Client: How does an antibody grip a site where greasy helix side chains lie beside a cluster of acids and a few lysines? My target is the PTS system mannose-specific EIIAB component from Eubacteriales.

Target sequence: MIGVLITGHGSFATGMMSASKLIVGPRENYLGVDFLESDNVDTLSHKLRQAMESLGDQILVLVDLAGGSPFKTAVTLKNEFSNKKIEVVSGLNLPMLTSVLLGEKETMEEYVQDAMEMGAVGIKQFKKKPKPQPAAAEDGI

Starting Fv: VH: QVQLVQSGAEVKKPGASVKVSCKASGYNFALRRLHWVRQAPGQGLEWMGYIFPLLDHQKYNEKFKGKATMTSDTSASTAYMELSSLRSDDTAVYYCARRGGIGESGFAYWGQGTTVTVSS VL: DIVMTQSPSTLSASVGDRVTITCKASQSIYKFLAWYQQKPGKAPKLLISDASSLQSGVPSRFSGSGSGTEFTLTISSLQPDDFATYFCQQYITDPMTFGQGTKLEIK

Predicted starting complex, target first:
Amino acid sequence: MIGVLITGHGSFATGMMSASKLIVGPRENYLGVDFLESDNVDTLSHKLRQAMESLGDQILVLVDLAGGSPFKTAVTLKNEFSNKKIEVVSGLNLPMLTSVLLGEKETMEEYVQDAMEMGAVGIKQFKKKPKPQPAAAEDGI
Amino acid sequence: QVQLVQSGAEVKKPGASVKVSCKASGYNFALRRLHWVRQAPGQGLEWMGYIFPLLDHQKYNEKFKGKATMTSDTSASTAYMELSSLRSDDTAVYYCARRGGIGESGFAYWGQGTTVTVSS
Amino acid sequence: DIVMTQSPSTLSASVGDRVTITCKASQSIYKFLAWYQQKPGKAPKLLISDASSLQSGVPSRFSGSGSGTEFTLTISSLQPDDFATYFCQQYITDPMTFGQGTKLEIK
């Protein structure tokens, strides 16, 4: 079972863990690390390293924003752990998180693909279903 | 305790459509992907795709895109698969199936199958 | 798509025999292989997941082995209830694919 590590700005990580527990229940090998106002890159790096050491040899890191310190720090640490398979995916939402936590994939590569796919398909705009439109007159085009 | 109960056999003419149902019980229907697998007479098994009710998301084997449409009704804990523009080579048994829990990754749960016969 | 090839296509054996069915994948699937038993008119029954993990309630005479591209299902002492068709299946990547089947017949 792969480890799952959430990190992001403020209470993003702990907030996402709270939401996921409500939807899919408890999950083993699953941690969150917040980047709080009291943190800097060094304290964040320390917290993330400690979490990664406890999550086994395969870790999927799910992050809020690709342009932020949590993402950059996670990528730096991925390169530091030569004995672990660590992948980092940004843009975390509940569709991405719930799908990953339900654990129906086998390899890290499939988990990354699942995360990216489910995150994207989970973004929906409410729209009224269009009524069947009369076909345009095809004889006059 | 997990049970998947499918609708009964169907006999159809070419060009018609058919909608097979799969009613699930014994687990939280929305939280698990429900897969469809077909078996033509005397043939092996083919994975057709799945529906993930929580996300209202379907994934199709490319072979069956445009042929099959998968939907669900979470309030009824029921998945549906509609086959359109039926041809004689769509004659098969259609199964719904669910994977086991964490660490039991094969299809641990199967419906009894729905025979669809397409004949002129 | 990953092609799963079973051998033999048909196997004749007697009660009490030890039988072995082989499944080959066209590329590595690590350990992510399942074995199923199917009797006429019935849904497939999961026997083994993860190449070697016996499903609950499956008799211990069934065992699986292998990794990568080659896998085997073994029945150590064939019983009358074991005459059926057997399928392997990979679940490492979509589309999930099955072997063509091995029919185990009474000799």

Consultant: It has to cover nonpolar surface while finding partners for the charges it buries. All the structures and binding effects here come from computation, not measurement. Binder residues carry VH or VL, and the rest are the target's. Numbering runs sequentially along each chain.

At the start, VH Leu31, VH Phe52, VH Leu55 and VH His57 cover hydrophobic helix residues. VH Arg32 and VH Arg33 pair with target Glu104, the latter also with Asp114.

Client: What is the impact of VH Gly106 to Thr together with VL Asp94 to Ser?

Consultant: Predicted binding strength increases greatly, and this variant becomes the incumbent, the design that new swaps build on. Neither old residue has a steady target contact, nor does the threonine, while the serine grazes Glu110. Elsewhere, VH Ile102 gains Leu102 and VH Gly103 bonds backbone to backbone with target Gly103, though VH Arg33 loses its Glu104 salt bridge and two hydrogen bonds to Lys124 go. Removing an acid near Glu110 may help, as may restraining CDR-H3, but the effects cannot be separated.

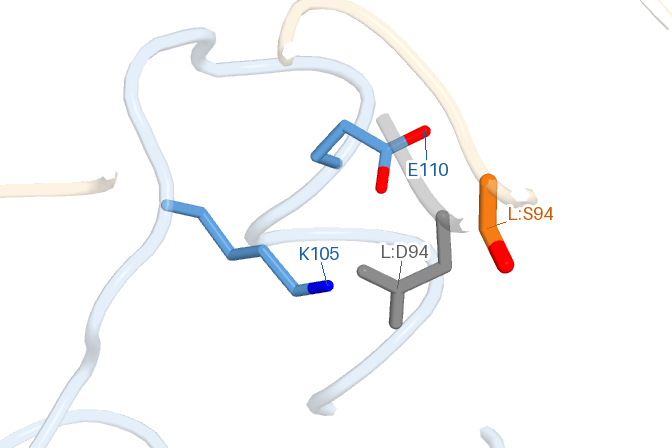
VL Asp94 to Ser near target Lys105 and Glu110, with the old side chain gray, the new orange and the target blue. Throughout, dashed lines are the polar contacts of just the one model drawn; the text goes by what most predictions agree on, which may be fewer bonds.

Client: What is the expected effect of VH Leu31 to Asn?

Consultant: It is expected to diminish binding sharply. This CDR-H1 leucine lies against Val24 and Leu102, whereas asparagine keeps only Leu102. An amide of similar size probably makes a poor cover for that greasy patch.

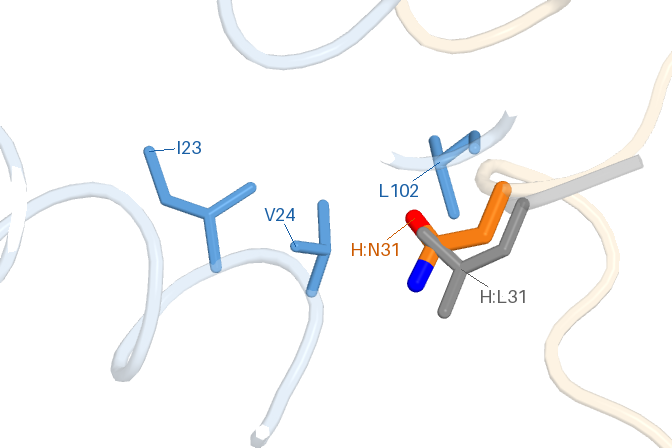
VH Leu31 to Asn, with target Ile23, Val24 and Leu102.

Client: Does VH His57 to Tyr with VH Ile102 to Pro weaken or strengthen the association?

Consultant: It weakens it greatly in the prediction. Tyrosine keeps histidine's contacts and adds packing against Glu117. Proline loses isoleucine's hold on Met1 and Leu102, and neighbouring CDR-H3 hydrogen bonds disappear. The losses cast suspicion on proline, though this pair alone cannot settle it.

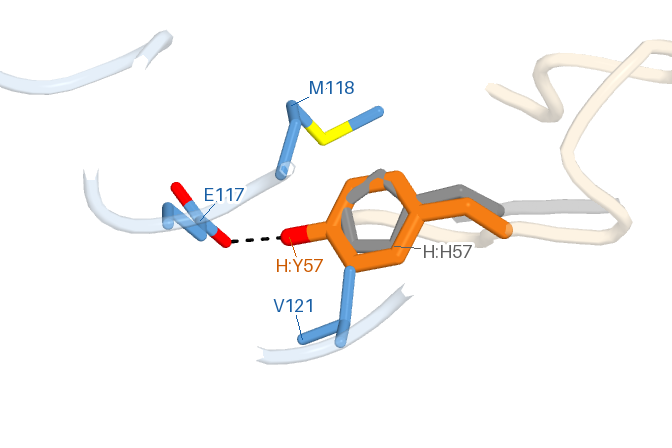
VH His57 to Tyr, with target Glu117, Met118 and Val121.

Client: Could VH Leu31 to Phe with VH Gly103 to Pro boost binding?

Consultant: No, predicted binding falls steeply, and no reliable pose emerges. Phenylalanine may crowd the leucine's place against Val24 and Leu102. Proline restricts the backbone and lacks an amide hydrogen, which could disrupt the glycine's bond to target Gly103. Either could be responsible.

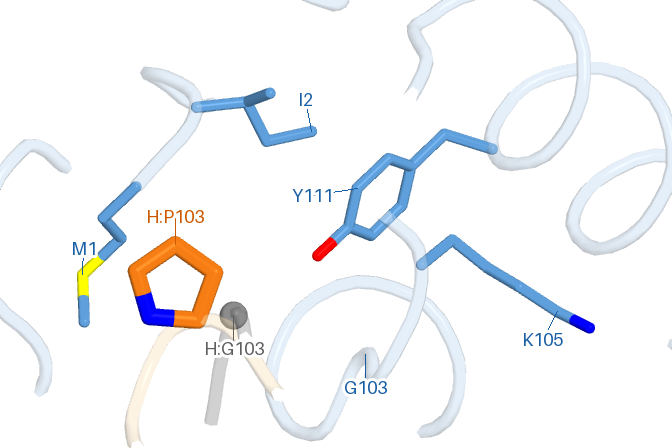
VH Gly103 to Pro, laid onto the earlier pose, with target Met1, Ile2, Gly103, Lys105 and Tyr111.

Client: What impact does VH Ile102 to Lys have?

Consultant: Computed binding strength decreases greatly. Lysine finds no steady partner where isoleucine touches Met1 and Leu102, and VH Ser105 loses two hydrogen bonds. Proline gives up the same packing, so this spot seems to want a branched hydrophobic side chain.

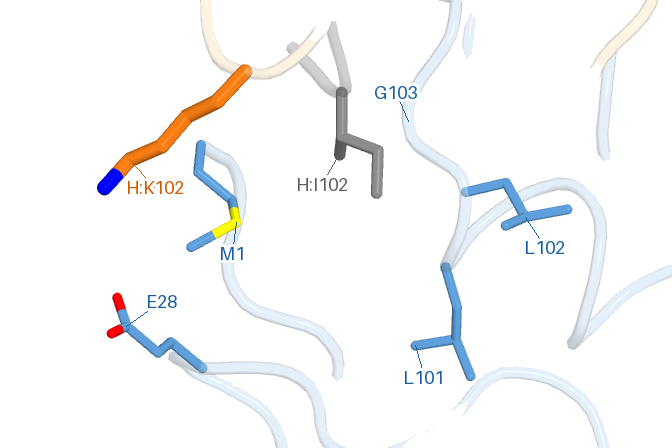
VH Ile102 to Lys, with target Met1, Glu28, Leu101, Leu102 and Gly103.

Client: What should I expect from VH His57 to Tyr alone?

Consultant: It is expected to enhance binding, and it joins the incumbent. Both rings hydrogen-bond to Glu117 and rest on Met118 and Val121, but tyrosine also packs against Glu117, plausibly covering that helix more fully from CDR-H2. VH Arg33 gains a bond to the Ser99 backbone too. This points to proline as the liability in the earlier pairing.

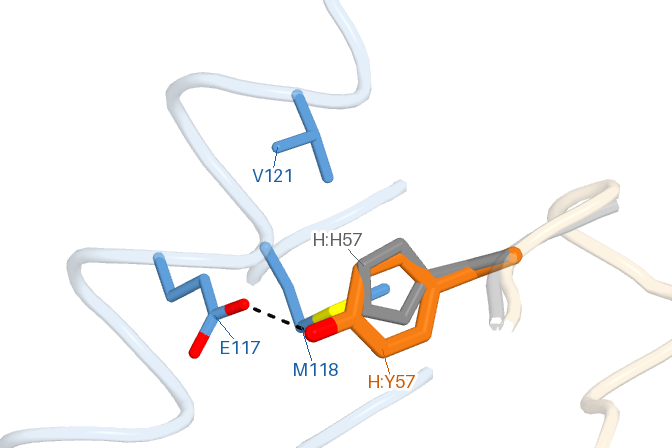
VH His57 to Tyr beside target Glu117, Met118 and Val121.

Client: Does VH Arg33 to Asn weaken or strengthen the association?

Consultant: It weakens the modelled association severely. Arginine hydrogen-bonds to Ser99 and the Leu102 backbone, lies against Glu104 and forms a salt bridge with Asp114. Short, neutral asparagine reaches only Glu104. The pose shifts, pulling VH Leu31 off Val24 and VH Leu54 off Ile23 and Thr98, so the arginine appears to position its neighbours as well.

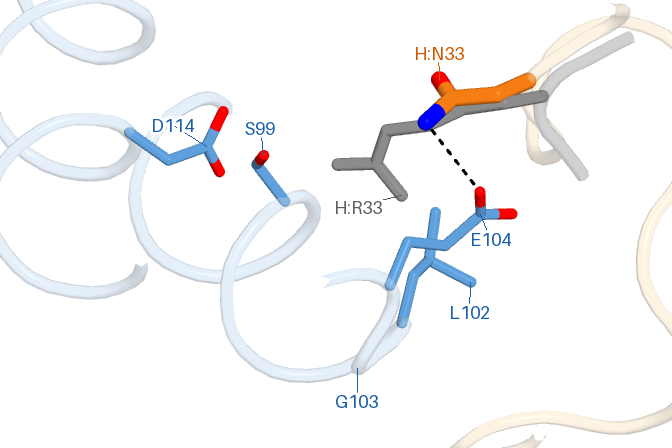
VH Arg33 to Asn, with target Ser99, Leu102, Gly103, Glu104 and Asp114.

Client: Could VH Arg32 to Gly boost affinity?

Consultant: No, a large reduction is predicted. Glycine gives up the salt bridge to Glu104, and CDR-H3 loses hydrogen bonds to the same target loop. Positive charge seems valuable beside this acid, and glycine may also loosen CDR-H1.

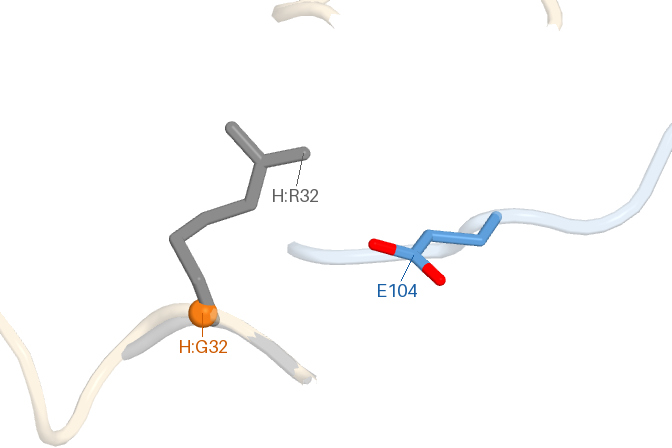
VH Arg32 to Gly, with target Glu104.

Client: Identify the impact of VH Gly101 to Val.

Consultant: Predicted binding strength decreases sharply. Glycine only brushes Glu104, and valine has no steady contact. Yet VH Ile102 leaves Met1, and VH Gly103 loses its backbone bond. A branched residue probably disfavors the loop shape that glycine allows.

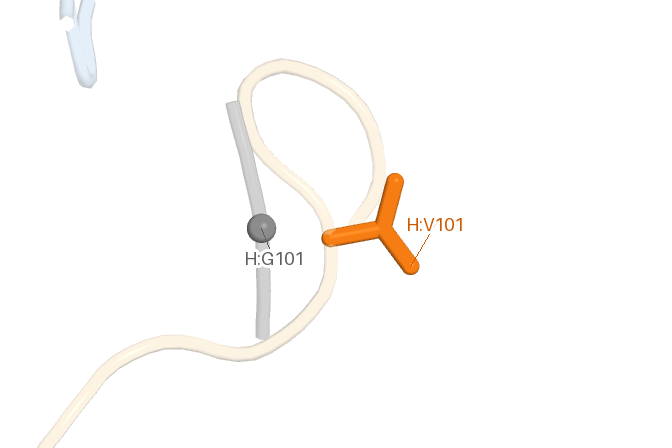
VH Gly101 to Val, with no target residue close enough to draw.

Client: What is the expected effect of VL Ile92 to Asn?

Consultant: It is expected to diminish binding. Either side chain only skims Thr107 and Glu110 from CDR-L3, so local contacts don't explain the drop. Farther away, VH Arg33 and VH Ser105 each lose a hydrogen bond.

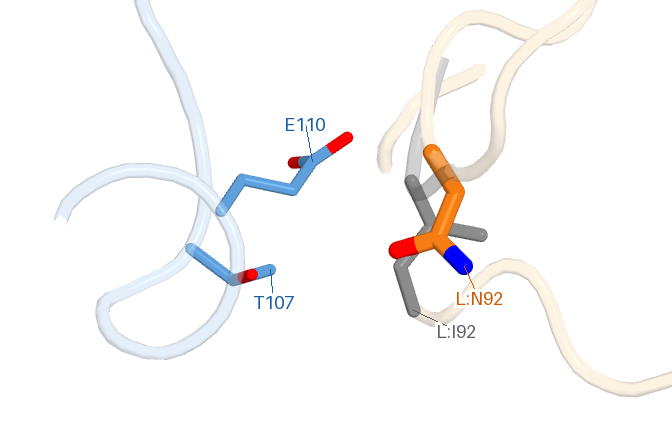
VL Ile92 to Asn, with target Thr107 and Glu110.

Client: Does VH Leu54 to Thr strengthen or weaken binding?

Consultant: It is predicted to weaken it greatly. Leucine reaches from CDR-H2 to Ile23 and Thr98. Shorter, more polar threonine may leave that surface uncovered, but the variant has no dependable pose in which to check.

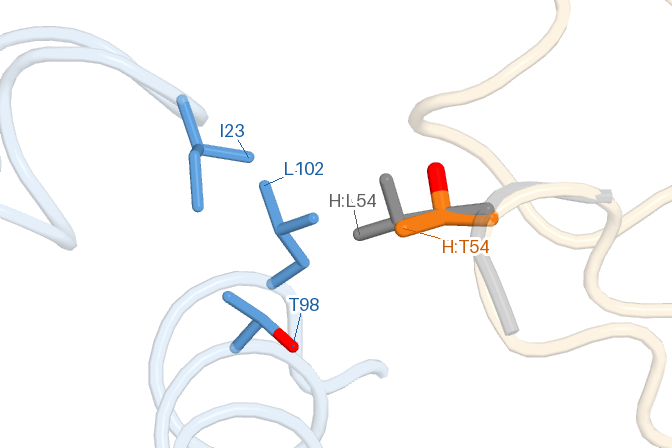
VH Leu54 to Thr, laid onto the earlier pose, with target Ile23, Thr98 and Leu102.

Client: Could VH Arg33 to Gln improve affinity?

Consultant: No, computed binding drops steeply, and the binder's placement becomes uncertain. Glutamine is longer than asparagine but is also uncharged. Both results suggest that linking Ser99, Leu102 and Asp114 takes arginine's reach and its charged, hydrogen-donating tip.

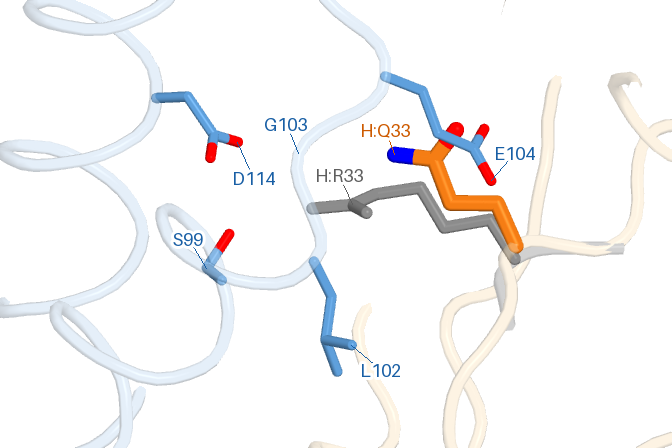
VH Arg33 to Gln, laid onto the earlier pose, with target Ser99, Leu102, Glu104 and Asp114.

Client: How does VH Arg99 to His affect binding strength?

Consultant: Predicted strength is essentially unaffected, so the incumbent stays. Histidine loses arginine's salt bridge with Glu104 but still hydrogen-bonds to that residue and lies against it. A polar contact may be enough at this CDR-H3 position.

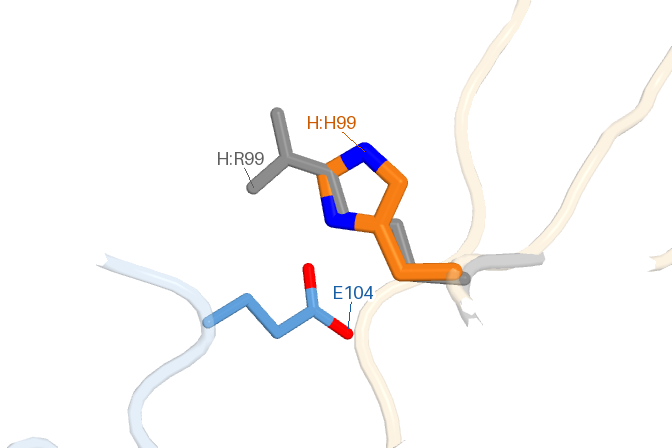
VH Arg99 to His, with target Glu104.

Client: What should I expect from combining VH Gly101 to Val and VL Ile92 to Asn?

Consultant: The pair is expected to diminish binding. Valine again loses glycine's light touch on Glu104, asparagine still skims Thr107 and Glu110, and CDR-H3 sheds hydrogen bonds. The contacts don't explain why the drop is milder than with valine alone.

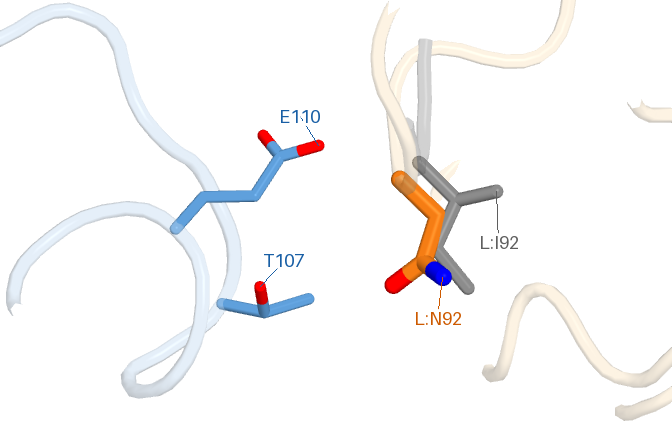
VL Ile92 to Asn beside target Thr107 and Glu110.

Client: Does VH Tyr50 to Arg weaken or strengthen the association?

Consultant: It weakens it in the model. Tyrosine just reaches Asp114, whereas arginine ends up near Lys105, and CDR-H3 loses hydrogen bonds to that target loop. Repulsion is a plausible cause: even on an acidic surface, an added positive charge can land beside a lysine.

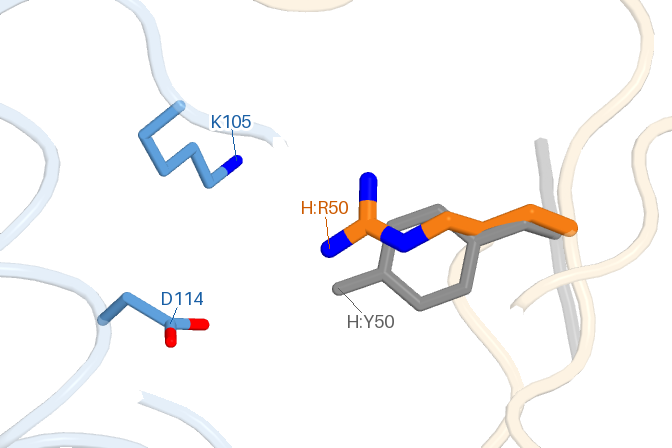
VH Tyr50 to Arg, with target Lys105 and Asp114.

Client: Could VH Gly100 to Thr with VH Glu104 to Gly boost binding?

Consultant: No, predicted binding stays about level, and neither swap is kept. VH position 100 has no steady contact either way. The new glycine, like the glutamate, only grazes the target's acidic loop. VH Arg99 gains a salt bridge to Glu106 while VH Ser105 loses some contact, so the changes may cancel.

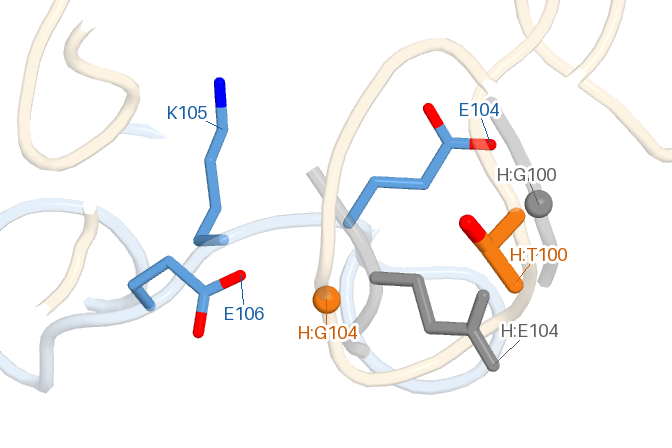
VH Glu104 to Gly and VH Gly100 to Thr, with target Glu104, Lys105 and Glu106.

Client: What is the impact of VH Glu104 to Gly with VH Ser105 to Arg?

Consultant: Modelled binding strength decreases greatly. Glycine again makes little contact. Arginine trades serine's hydrogen bonds to target Glu104 and Glu106 for packing along that loop and a salt bridge to Glu110. The pose shifts, VH Arg33 loses its bonds to the target backbone, and VH Ile102 leaves Met1. Arginine's bulk is the likelier cause, although that swap never appears alone.

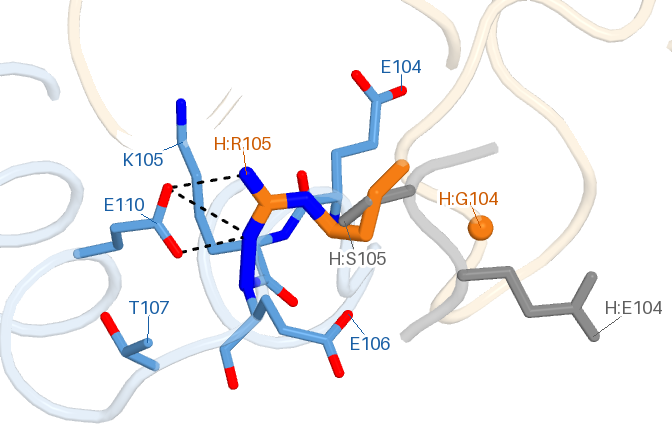
VH Ser105 to Arg and VH Glu104 to Gly, with target Glu104, Lys105, Glu106, Thr107 and Glu110.

Client: Which design comes out best overall?

Consultant: The one carrying VH His57 to Tyr, VH Gly106 to Thr and VL Asp94 to Ser. It is predicted to bind far better than the start, with moderate confidence in its interface.

Final Fv: VH: QVQLVQSGAEVKKPGASVKVSCKASGYNFALRRLHWVRQAPGQGLEWMGYIFPLLDYQKYNEKFKGKATMTSDTSASTAYMELSSLRSDDTAVYYCARRGGIGESTFAYWGQGTTVTVSS VL: DIVMTQSPSTLSASVGDRVTITCKASQSIYKFLAWYQQKPGKAPKLLISDASSLQSGVPSRFSGSGSGTEFTLTISSLQPDDFATYFCQQYITSPMTFGQGTKLEIK

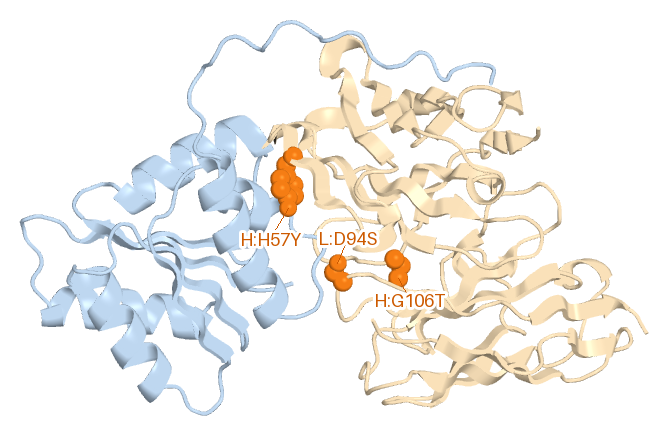
The final complex, with the target pale blue, the binder pale orange and the changed side chains as orange spheres.

Client: So what does this target want from a binder?

Consultant: The predictions favor aliphatic side chains on its greasy patches: VH Leu31 on Val24 and Leu102, VH Leu54 on Ile23 and Thr98, and VH Ile102 on Met1 and Leu102. They prefer tyrosine at VH position 57, over Glu117, Met118 and Val121.

For the polar surface, they favor VH Arg32 at Glu104 and VH Arg33 spanning Ser99 and Asp114, while VH position 99 accepts arginine or histidine. Small residues, VH Gly101, VH Gly103 and VH Ser105, appear to let CDR-H3 hydrogen-bond along the target loop. VH Thr106 and VL Ser94 are supported as a pair, and VL Ile92 is preferred to asparagine.

They argue against putting polar groups on the hydrophobic patches, shortening the CDR-H1 arginines, placing positive charge beside Lys105, or adding bulk that disturbs CDR-H3's hydrogen bonds, even when it buys a new salt bridge.